The target is a dinitrogenase iron-molybdenum cofactor biosynthesis domain-containing protein from Herbaspirillum.

Target sequence: MAAGASFLTFCACSPGEAIPWLEEAERKGREEGGRTLADLIPRGQCYMLGIDGKPVGAYLLEQVGCEVFILAAAGRADIDLTAAIDQVVTFQAEGFESVAFRTIRPGLMKKSAALGYVRCGNVMRKRIAP

Starting minibinder sequence: MIRFRARVSRAEAERAAARLKRAVGDPELDRFIDSLLRRIKSRSILALGPPIWAFGHRRFADDPEALERFEDAFIAVQRELEQPQ

This is the structural model for those sequences.
């Protein structure tokens, strides 16, 4: 990474482009009783996350009323994925009331709480300022 | 910093919708898109993209070739909307 500025990108992508990134999360989700990618893809639009123009992860978004729901996300282990996904999705969700995602992992609950998410059962939700 | 767009003008949304409708050619999709454009007040791409994606997957669930055409057209149109001007 050059010493200059870094930037995040997002773009719509095919399920085939997203699946290689999301398969590890799917495997862990099956082990924890979660939903498969086959169940999620019809509900959610796939996105590719990039840093400095290079793909580093993928995520799926669903719109439910005035809320953007992150159905799945995965990426390189050497980046702060939670923070990067929060940043791009919060930007994308301008005009919505909230962004939310489901988790049973206490570590992710704690990390997202530091980013402004509030726990409601197994759902972490962050309000978006109008 | 984020360089891609999350918002579009009404005119841009209408042009993108027309392009998607022409590429797919399905009257039920056309009606869904037209209804969605009348209902939304947000200029956010997320107010349009995810609902249309979900509808297409329901509409073309039993026709893999039509679903593939829908997905390809959808992604091409949305990528164009997301590009910086």
């Amino acid at each position: 990474m050059a010493a200059g500025a870094s930037f995040l990108t997002f773009c719509a992508c095919s399920p085939g482009e997203a699946i290689p990134w999301l398969e590890e999360a799917e495997r862990k989700g099956r082990e924890e009783g979660g939903r498969t990618l086959a169940d999620l893809i019809p509900r959610g639009q796939c996105y590719m996350l990039g840093i400095d123009g290079k793909p580093v992860g993928a995520y799926l978004l669903e719109q439910v009323g005035c809320e953007v729901f992150i159905l799945a996300a995965a990426g390189r282990a050497d980046i702060d994925l939670t923070a990067a996904i929060d940043q791009v999705v919060t930007f994308q969700a301008e005009g919505f009331e909230s962004v939310a995602f489901r988790t049973i992992r206490p570590g992710l609950m704690k990390k997202s709480a530091a980013l402004g998410y509030v726990r409601c059962g197994n759902v972490m939700r962050k309000r978006i300022a109008p | 910093m984020i360089r891609f767009r999350a918002r579009v003008s009404r005119a841009e949304a209408e042009r993108a919708a027309a392009r998607l409708k022409r590429a797919v050619g399905d009257p039920e999709l056309d009606r869904f898109i037209d209804s969605l454009l009348r209902r939304i007040k947000s200029r956010s791409i997320l107010a349009l993209g995810p609902p249309i994606w979900a509808f297409g997957h329901r509409r073309f669930a039993d026709d893999p070739e039509a679903l593939e055409r829908f997905e390809d057209a959808f992604i091409a149109v949305q990528r164009e909307l997301e590009q910086p001007q």

All structures and binding effects described here are predicted by computation, not measured in a laboratory.

The first design substitutes F4→H and A6→T in the binder, and predicted affinity is essentially unchanged. In the N-terminal loop, H4 keeps the contact with target F10 and adds a hydrogen bond to its backbone, while T6 bonds to target E94. Binder R7 loses touch with E94, so gains and losses may cancel. The starting sequence remains the working design.

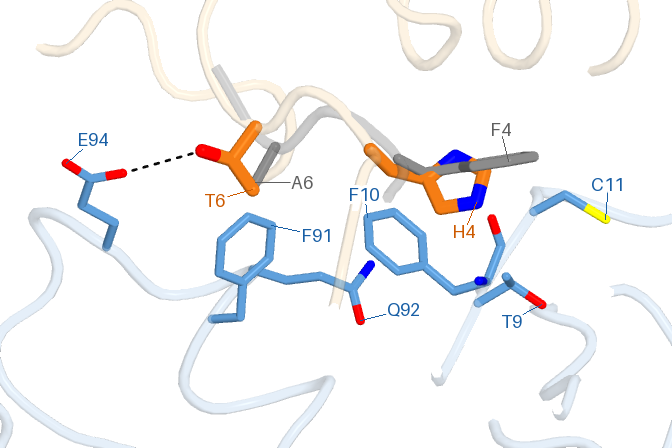
F4→H and A6→T near target F10, F91 and E94, with old side chains gray, new ones orange and target residues blue. In every panel, a dashed line is a polar contact in that particular model; the text follows the consensus of the predictions, so the two can differ.

With R5→M and S44→R, the design ranks far worse. Binder R5 only grazes target F10 and F91, whereas S44 hydrogen-bonds to the backbone of target Q92. A long arginine may not fit there, but the variant cannot be placed reliably on the target, leaving the cause uncertain.

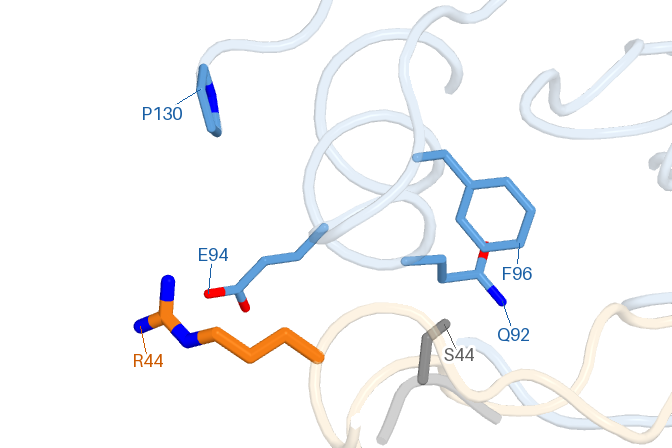
S44→R near target Q92, E94 and F96, with the variant overlaid on the earlier pose.

P50→Q, in the binder's third helix, raises predicted affinity. Proline hardly engages the target and cannot donate hydrogen bonds. Glutamine can, through both backbone and side chain, and it bonds to target Q45 and the backbones of L61 and Q63. Satisfying these polar groups plausibly outweighs small losses elsewhere. This becomes the working design.

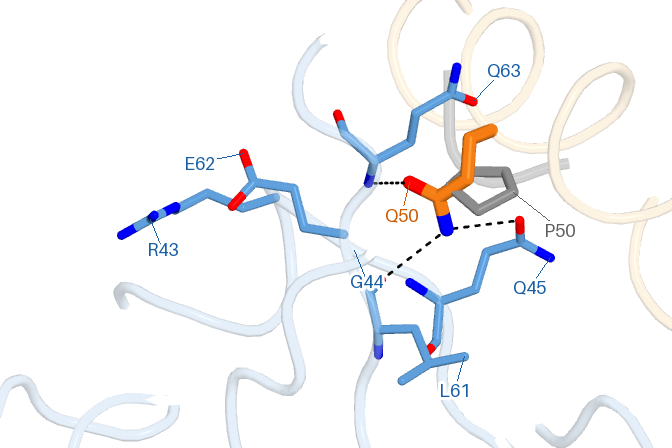
P50→Q among target Q45, L61, E62 and Q63.

The combination I2→V, F4→I and I75→L underperforms badly in silico. Binder I2 nestles against target F10, V88 and F91, and the shorter valine makes no lasting contact. Positions 4 and 75 keep their partners, so lost hydrophobic burial at position 2 is the likeliest cause, although Q50 also loses a bond to target Q45.

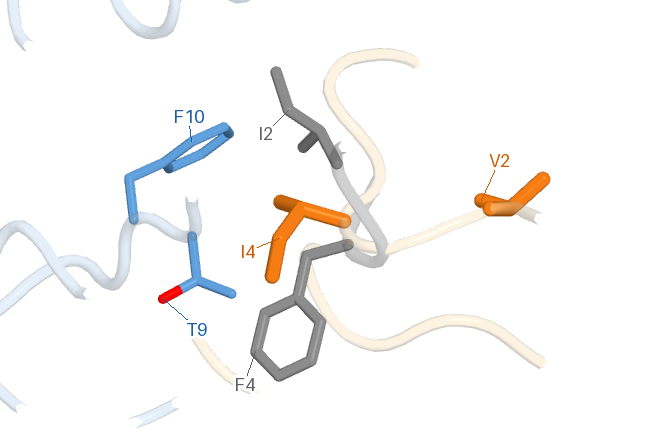
I2→V and F4→I beside target T9 and F10, with the old binder overlaid on the new pose.

F4→I, A6→L and E82→Q together have a neutral predicted effect, and are not kept. I4 still meets target F10, and L6 still meets F91 and Q92. In the fourth helix, Q82 gives up the glutamate's bond to the target A12 backbone. New bonds from binder L46 and Q50 may compensate.

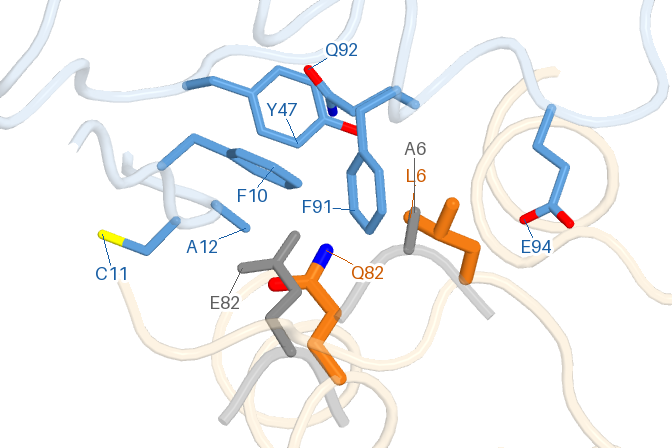
A6→L and E82→Q with target F10, A12, Y47, F91 and Q92.

Predicted affinity is lower with M1→Y. Tyrosine preserves the backbone pairing with target L8, extends it to S6 and rests against F7, while binder A6 loses target Q92. These mostly favorable-looking changes do not explain the result.

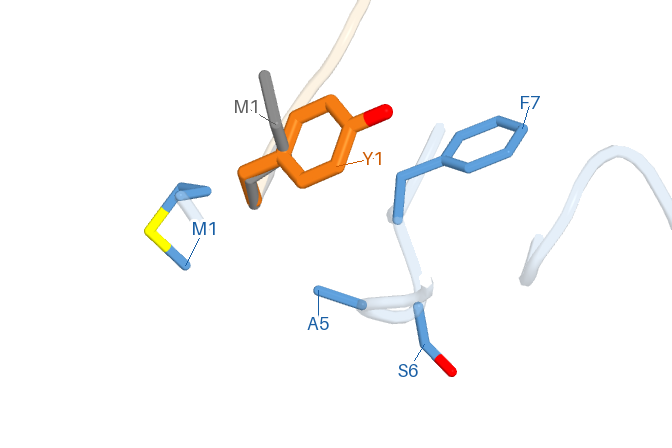
M1→Y beside target A5, S6 and F7.

R3→L, I75→D and Q78→E have a strongly negative predicted effect, and no dependable complex emerges. In the working design, R3 lies against target F7, I75 covers A12 to S14, and Q78 hydrogen-bonds to Q45 and Y47. Burying two new carboxylates could be costly, though no single substitution is isolated.

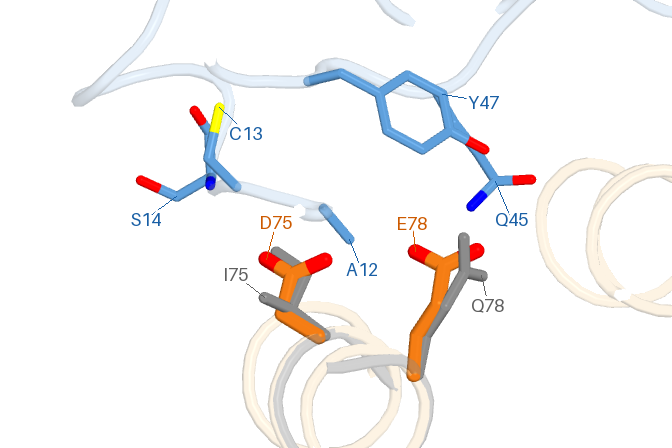
I75→D and Q78→E near target A12, C13, Q45 and Y47, with the variant overlaid on the earlier pose.

The design carrying A47→D and F74→Y ranks worse. Both residues keep their neighbors and add hydrogen bonds, D47 to target Q63 and Y74 to target Q45, while binder Q50 loses its bond to the Q63 backbone. The new bonds may not repay the cost of stripping water from these polar groups.

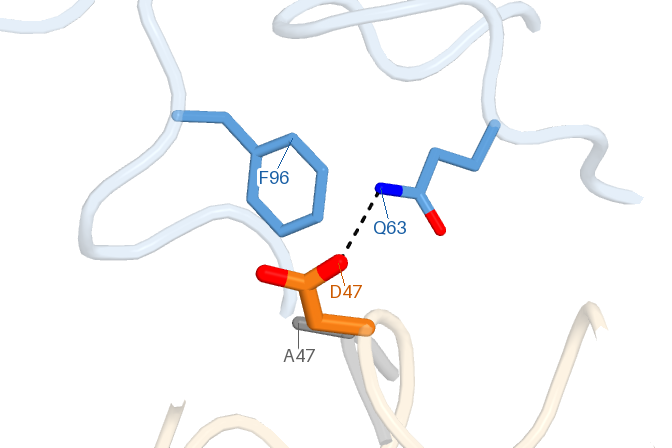
A47→D beside target Q63 and F96.

M1→H, I75→T and R79→G lower predicted affinity. H1 no longer pairs with target L8, and glycine removes R79's salt bridge with target E17 and its bond to the A12 backbone. Glycine also tends to destabilize helices. A new bond from T75 to the target C13 backbone apparently cannot make up the difference.

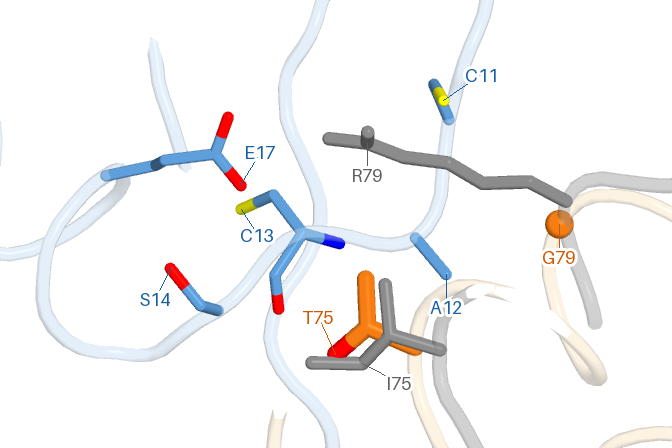
I75→T and R79→G near target A12, C13 and E17.

For A47→G with E82→K, the predicted effect is strongly negative. Glycine largely releases target F96, and K82 keeps only C11, losing F10 and the bond to the A12 backbone. Since the earlier Q82 design tolerates losing that bond, charge reversal or a loosened third helix seems more likely. Binder Q50 also loses bonds to target Q45 and Q63.

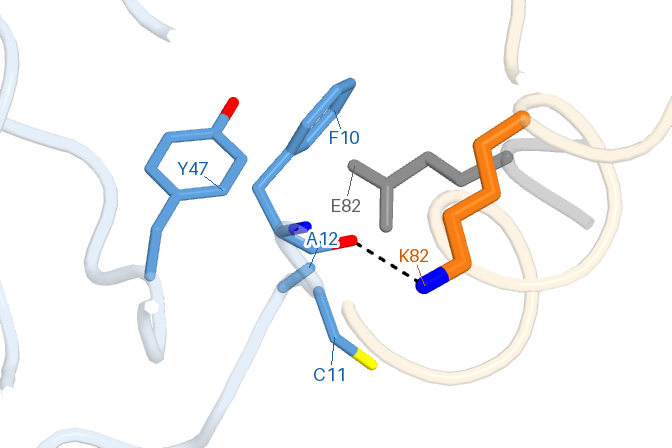
E82→K near target F10, C11, A12 and Y47.

R7→Q ranks level with the working design and is not adopted. Glutamine stays against target E94 and adds a bond to its backbone. A positive charge seems unnecessary at this loop position, despite the acidic neighbor.

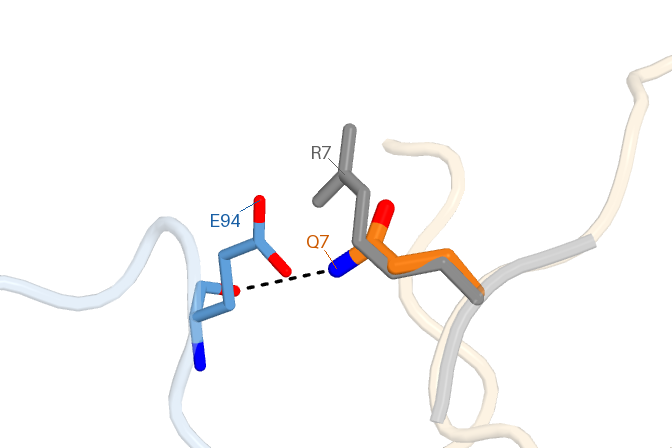
R7→Q beside target E94.

L46→F with I75→V outperforms the working design in silico. Leucine at binder position 46 touches target L61, V68 and F96, and the larger ring also reaches Y47, E62 and Q63, probably filling this largely hydrophobic patch better. V75 retains only target C13. Nearby, binder A47 gains a backbone bond to target Q63, and Q50 trades its bonds to Q45 and L61 for one to the R43 backbone. Both substitutions are carried forward.

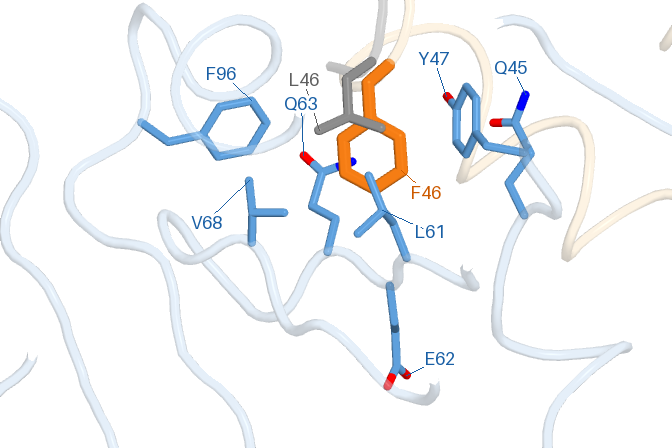
L46→F among target Y47, L61, V68 and F96.

The conservative substitution R79→K ranks worse. Lysine keeps the salt bridge with target E17 but loses the contact with C11 and the bond to the A12 backbone. Charge alone thus seems insufficient: arginine's broad guanidinium group can serve an acid and a backbone carbonyl at once.

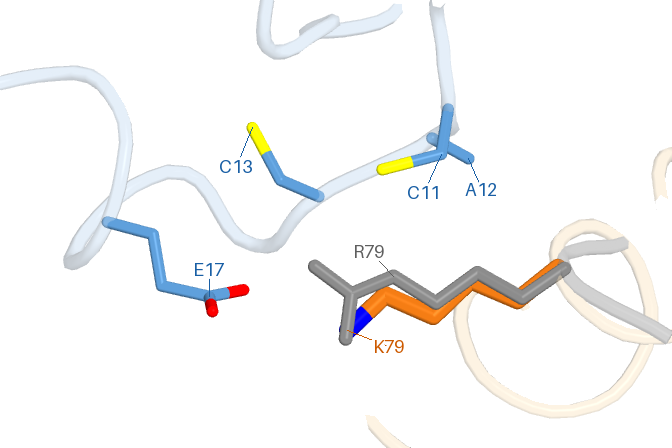
R79→K near target C11, A12 and E17.

Predicted affinity is much lower with Q50→L and P51→L, and the binder's placement becomes uncertain. Leucine's side chain cannot replace Q50's bond to the target R43 backbone. P51 only brushes target Q63, but it may help shape the third helix, so either substitution could be responsible.

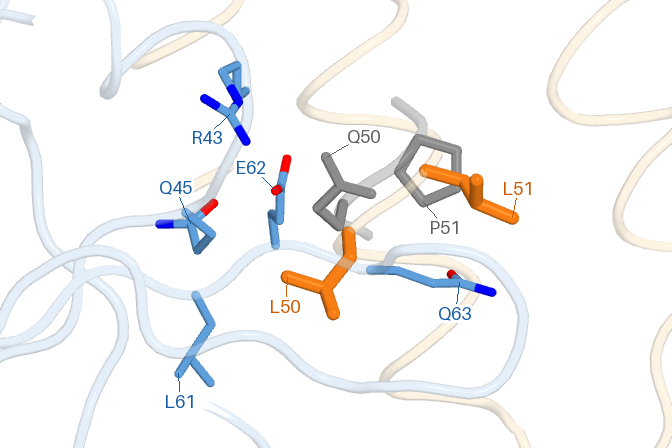
Q50→L and P51→L near target R43, Q45, E62 and Q63.

The design with F4→R, W53→N and L67→R ranks better. R4 stays along target T9 and F10 and adds a bond to the F10 backbone. N53 keeps tryptophan's bond to the target G44 backbone but gives up I41, P15 and Q45, while binder Q50 gains a backbone bond to Q45. Position 67 has no lasting target contact before or after. The credit cannot be divided, and all three enter the working design.

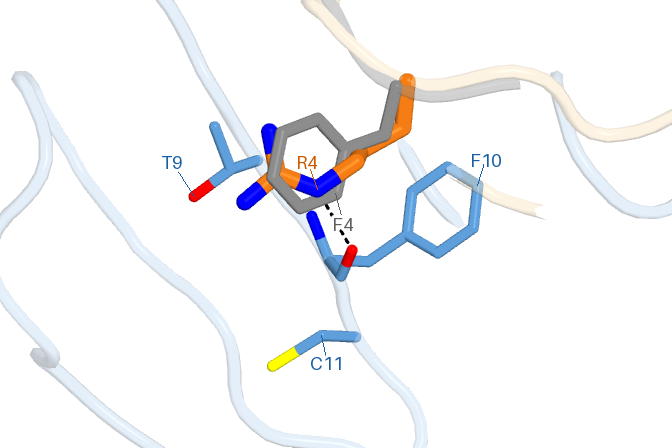
F4→R along target T9, F10 and C11.

R5→D with F46→Y has a large negative predicted effect. Y46 keeps target Y47 but leaves L61, V68 and F96 for F10 and Q92, suggesting that its hydroxyl suits the hydrophobic patch poorly. D5, like the arginine, scarcely touches the target, yet binder M1, I2 and R3 all lose contacts, so a disturbed N-terminal loop may contribute.

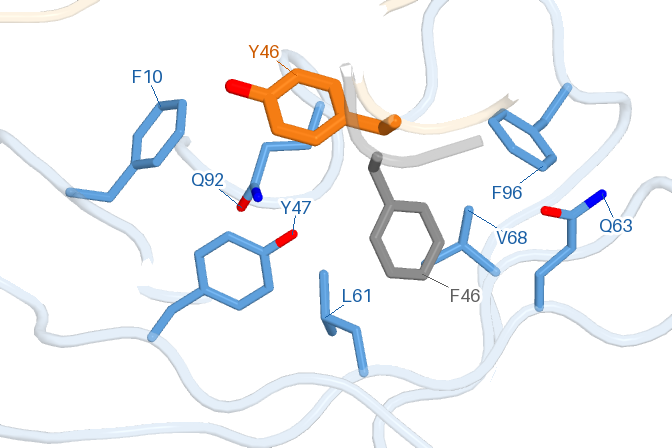
F46→Y with target F10, Y47, L61, V68 and F96.

Q50→Y and N53→Y leave predicted affinity about the same, and the working design stands. Y50 preserves the bond to the target R43 backbone and reaches E62 and Q63. Y53 leans on target G44 and Q45 but loses the bond to G44. Added surface contact appears to offset lost hydrogen bonds.

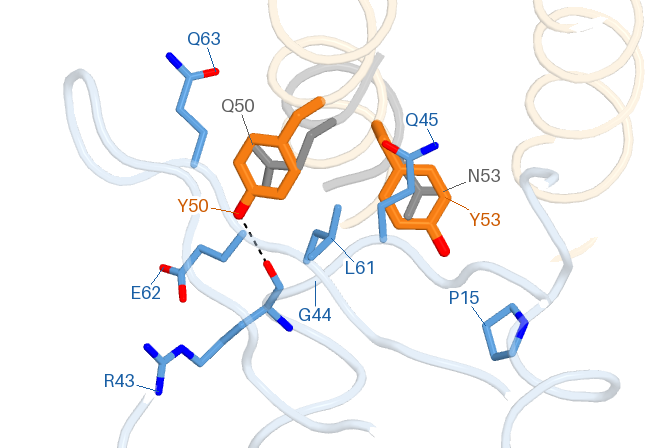
Q50→Y and N53→Y near target R43, G44, Q45 and Q63.

H57→I makes no appreciable difference in silico and is not kept. Both side chains rest on target P42, which suggests that this third-helix position offers simple surface contact with no need for histidine's polar ring.

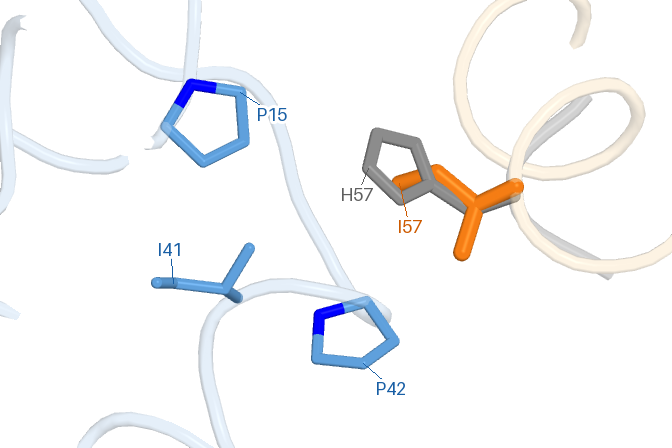
H57→I near target P15, I41 and P42.

With E71→S, the predicted effect is negligible. Glutamate, in the binder's fourth helix, touches target P15, whereas serine only skims S14 and P15. That contact seems to contribute little, and the working design is unchanged.

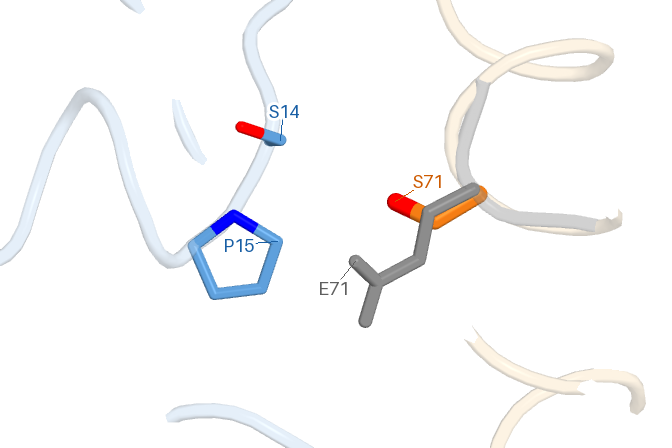
E71→S beside target S14 and P15.

The best design overall carries F4→R, L46→F, P50→Q, W53→N, L67→R and I75→V. Its predicted affinity is far higher than that of the starting design, and its interface is modelled with confidence.

Final sequence: MIRRRARVSRAEAERAAARLKRAVGDPELDRFIDSLLRRIKSRSIFALGQPINAFGHRRFADDPEARERFEDAFVAVQRELEQPQ

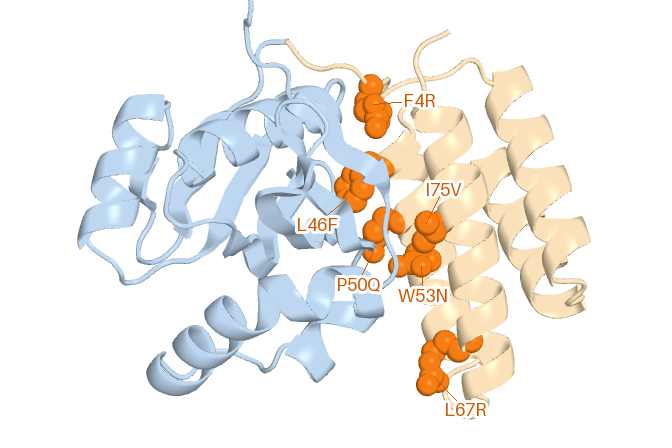
The whole final complex, with the target pale blue, the binder pale orange and side chains that differ from the start as orange spheres.

For this target, the predictions favor a binder whose N-terminal loop pairs with the L8 to F10 strand, with I2 reaching target F10, V88 and F91. In the third helix, they favor phenylalanine at position 46 against target L61, V68 and F96, alanine at 47, and a hydrogen-bonding residue at 50, glutamine or possibly tyrosine, facing target R43 to Q45. In the fourth helix, they favor R79 linking target E17 to the A12 backbone, with valine at 75 and glutamate at 82 alongside. Binder positions 4, 6, 7, 53, 57 and 71 appear more permissive.

The predictions disfavor tyrosine at binder position 1 and lysine at 79. With less certainty, because these substitutions come in groups, they also argue against shortening I2, replacing R5, adding a hydroxyl to F46, and placing arginine at 44, glycine at 47 or 79, leucines at 50 and 51, acids at 47, 75 or 78, or lysine at 82.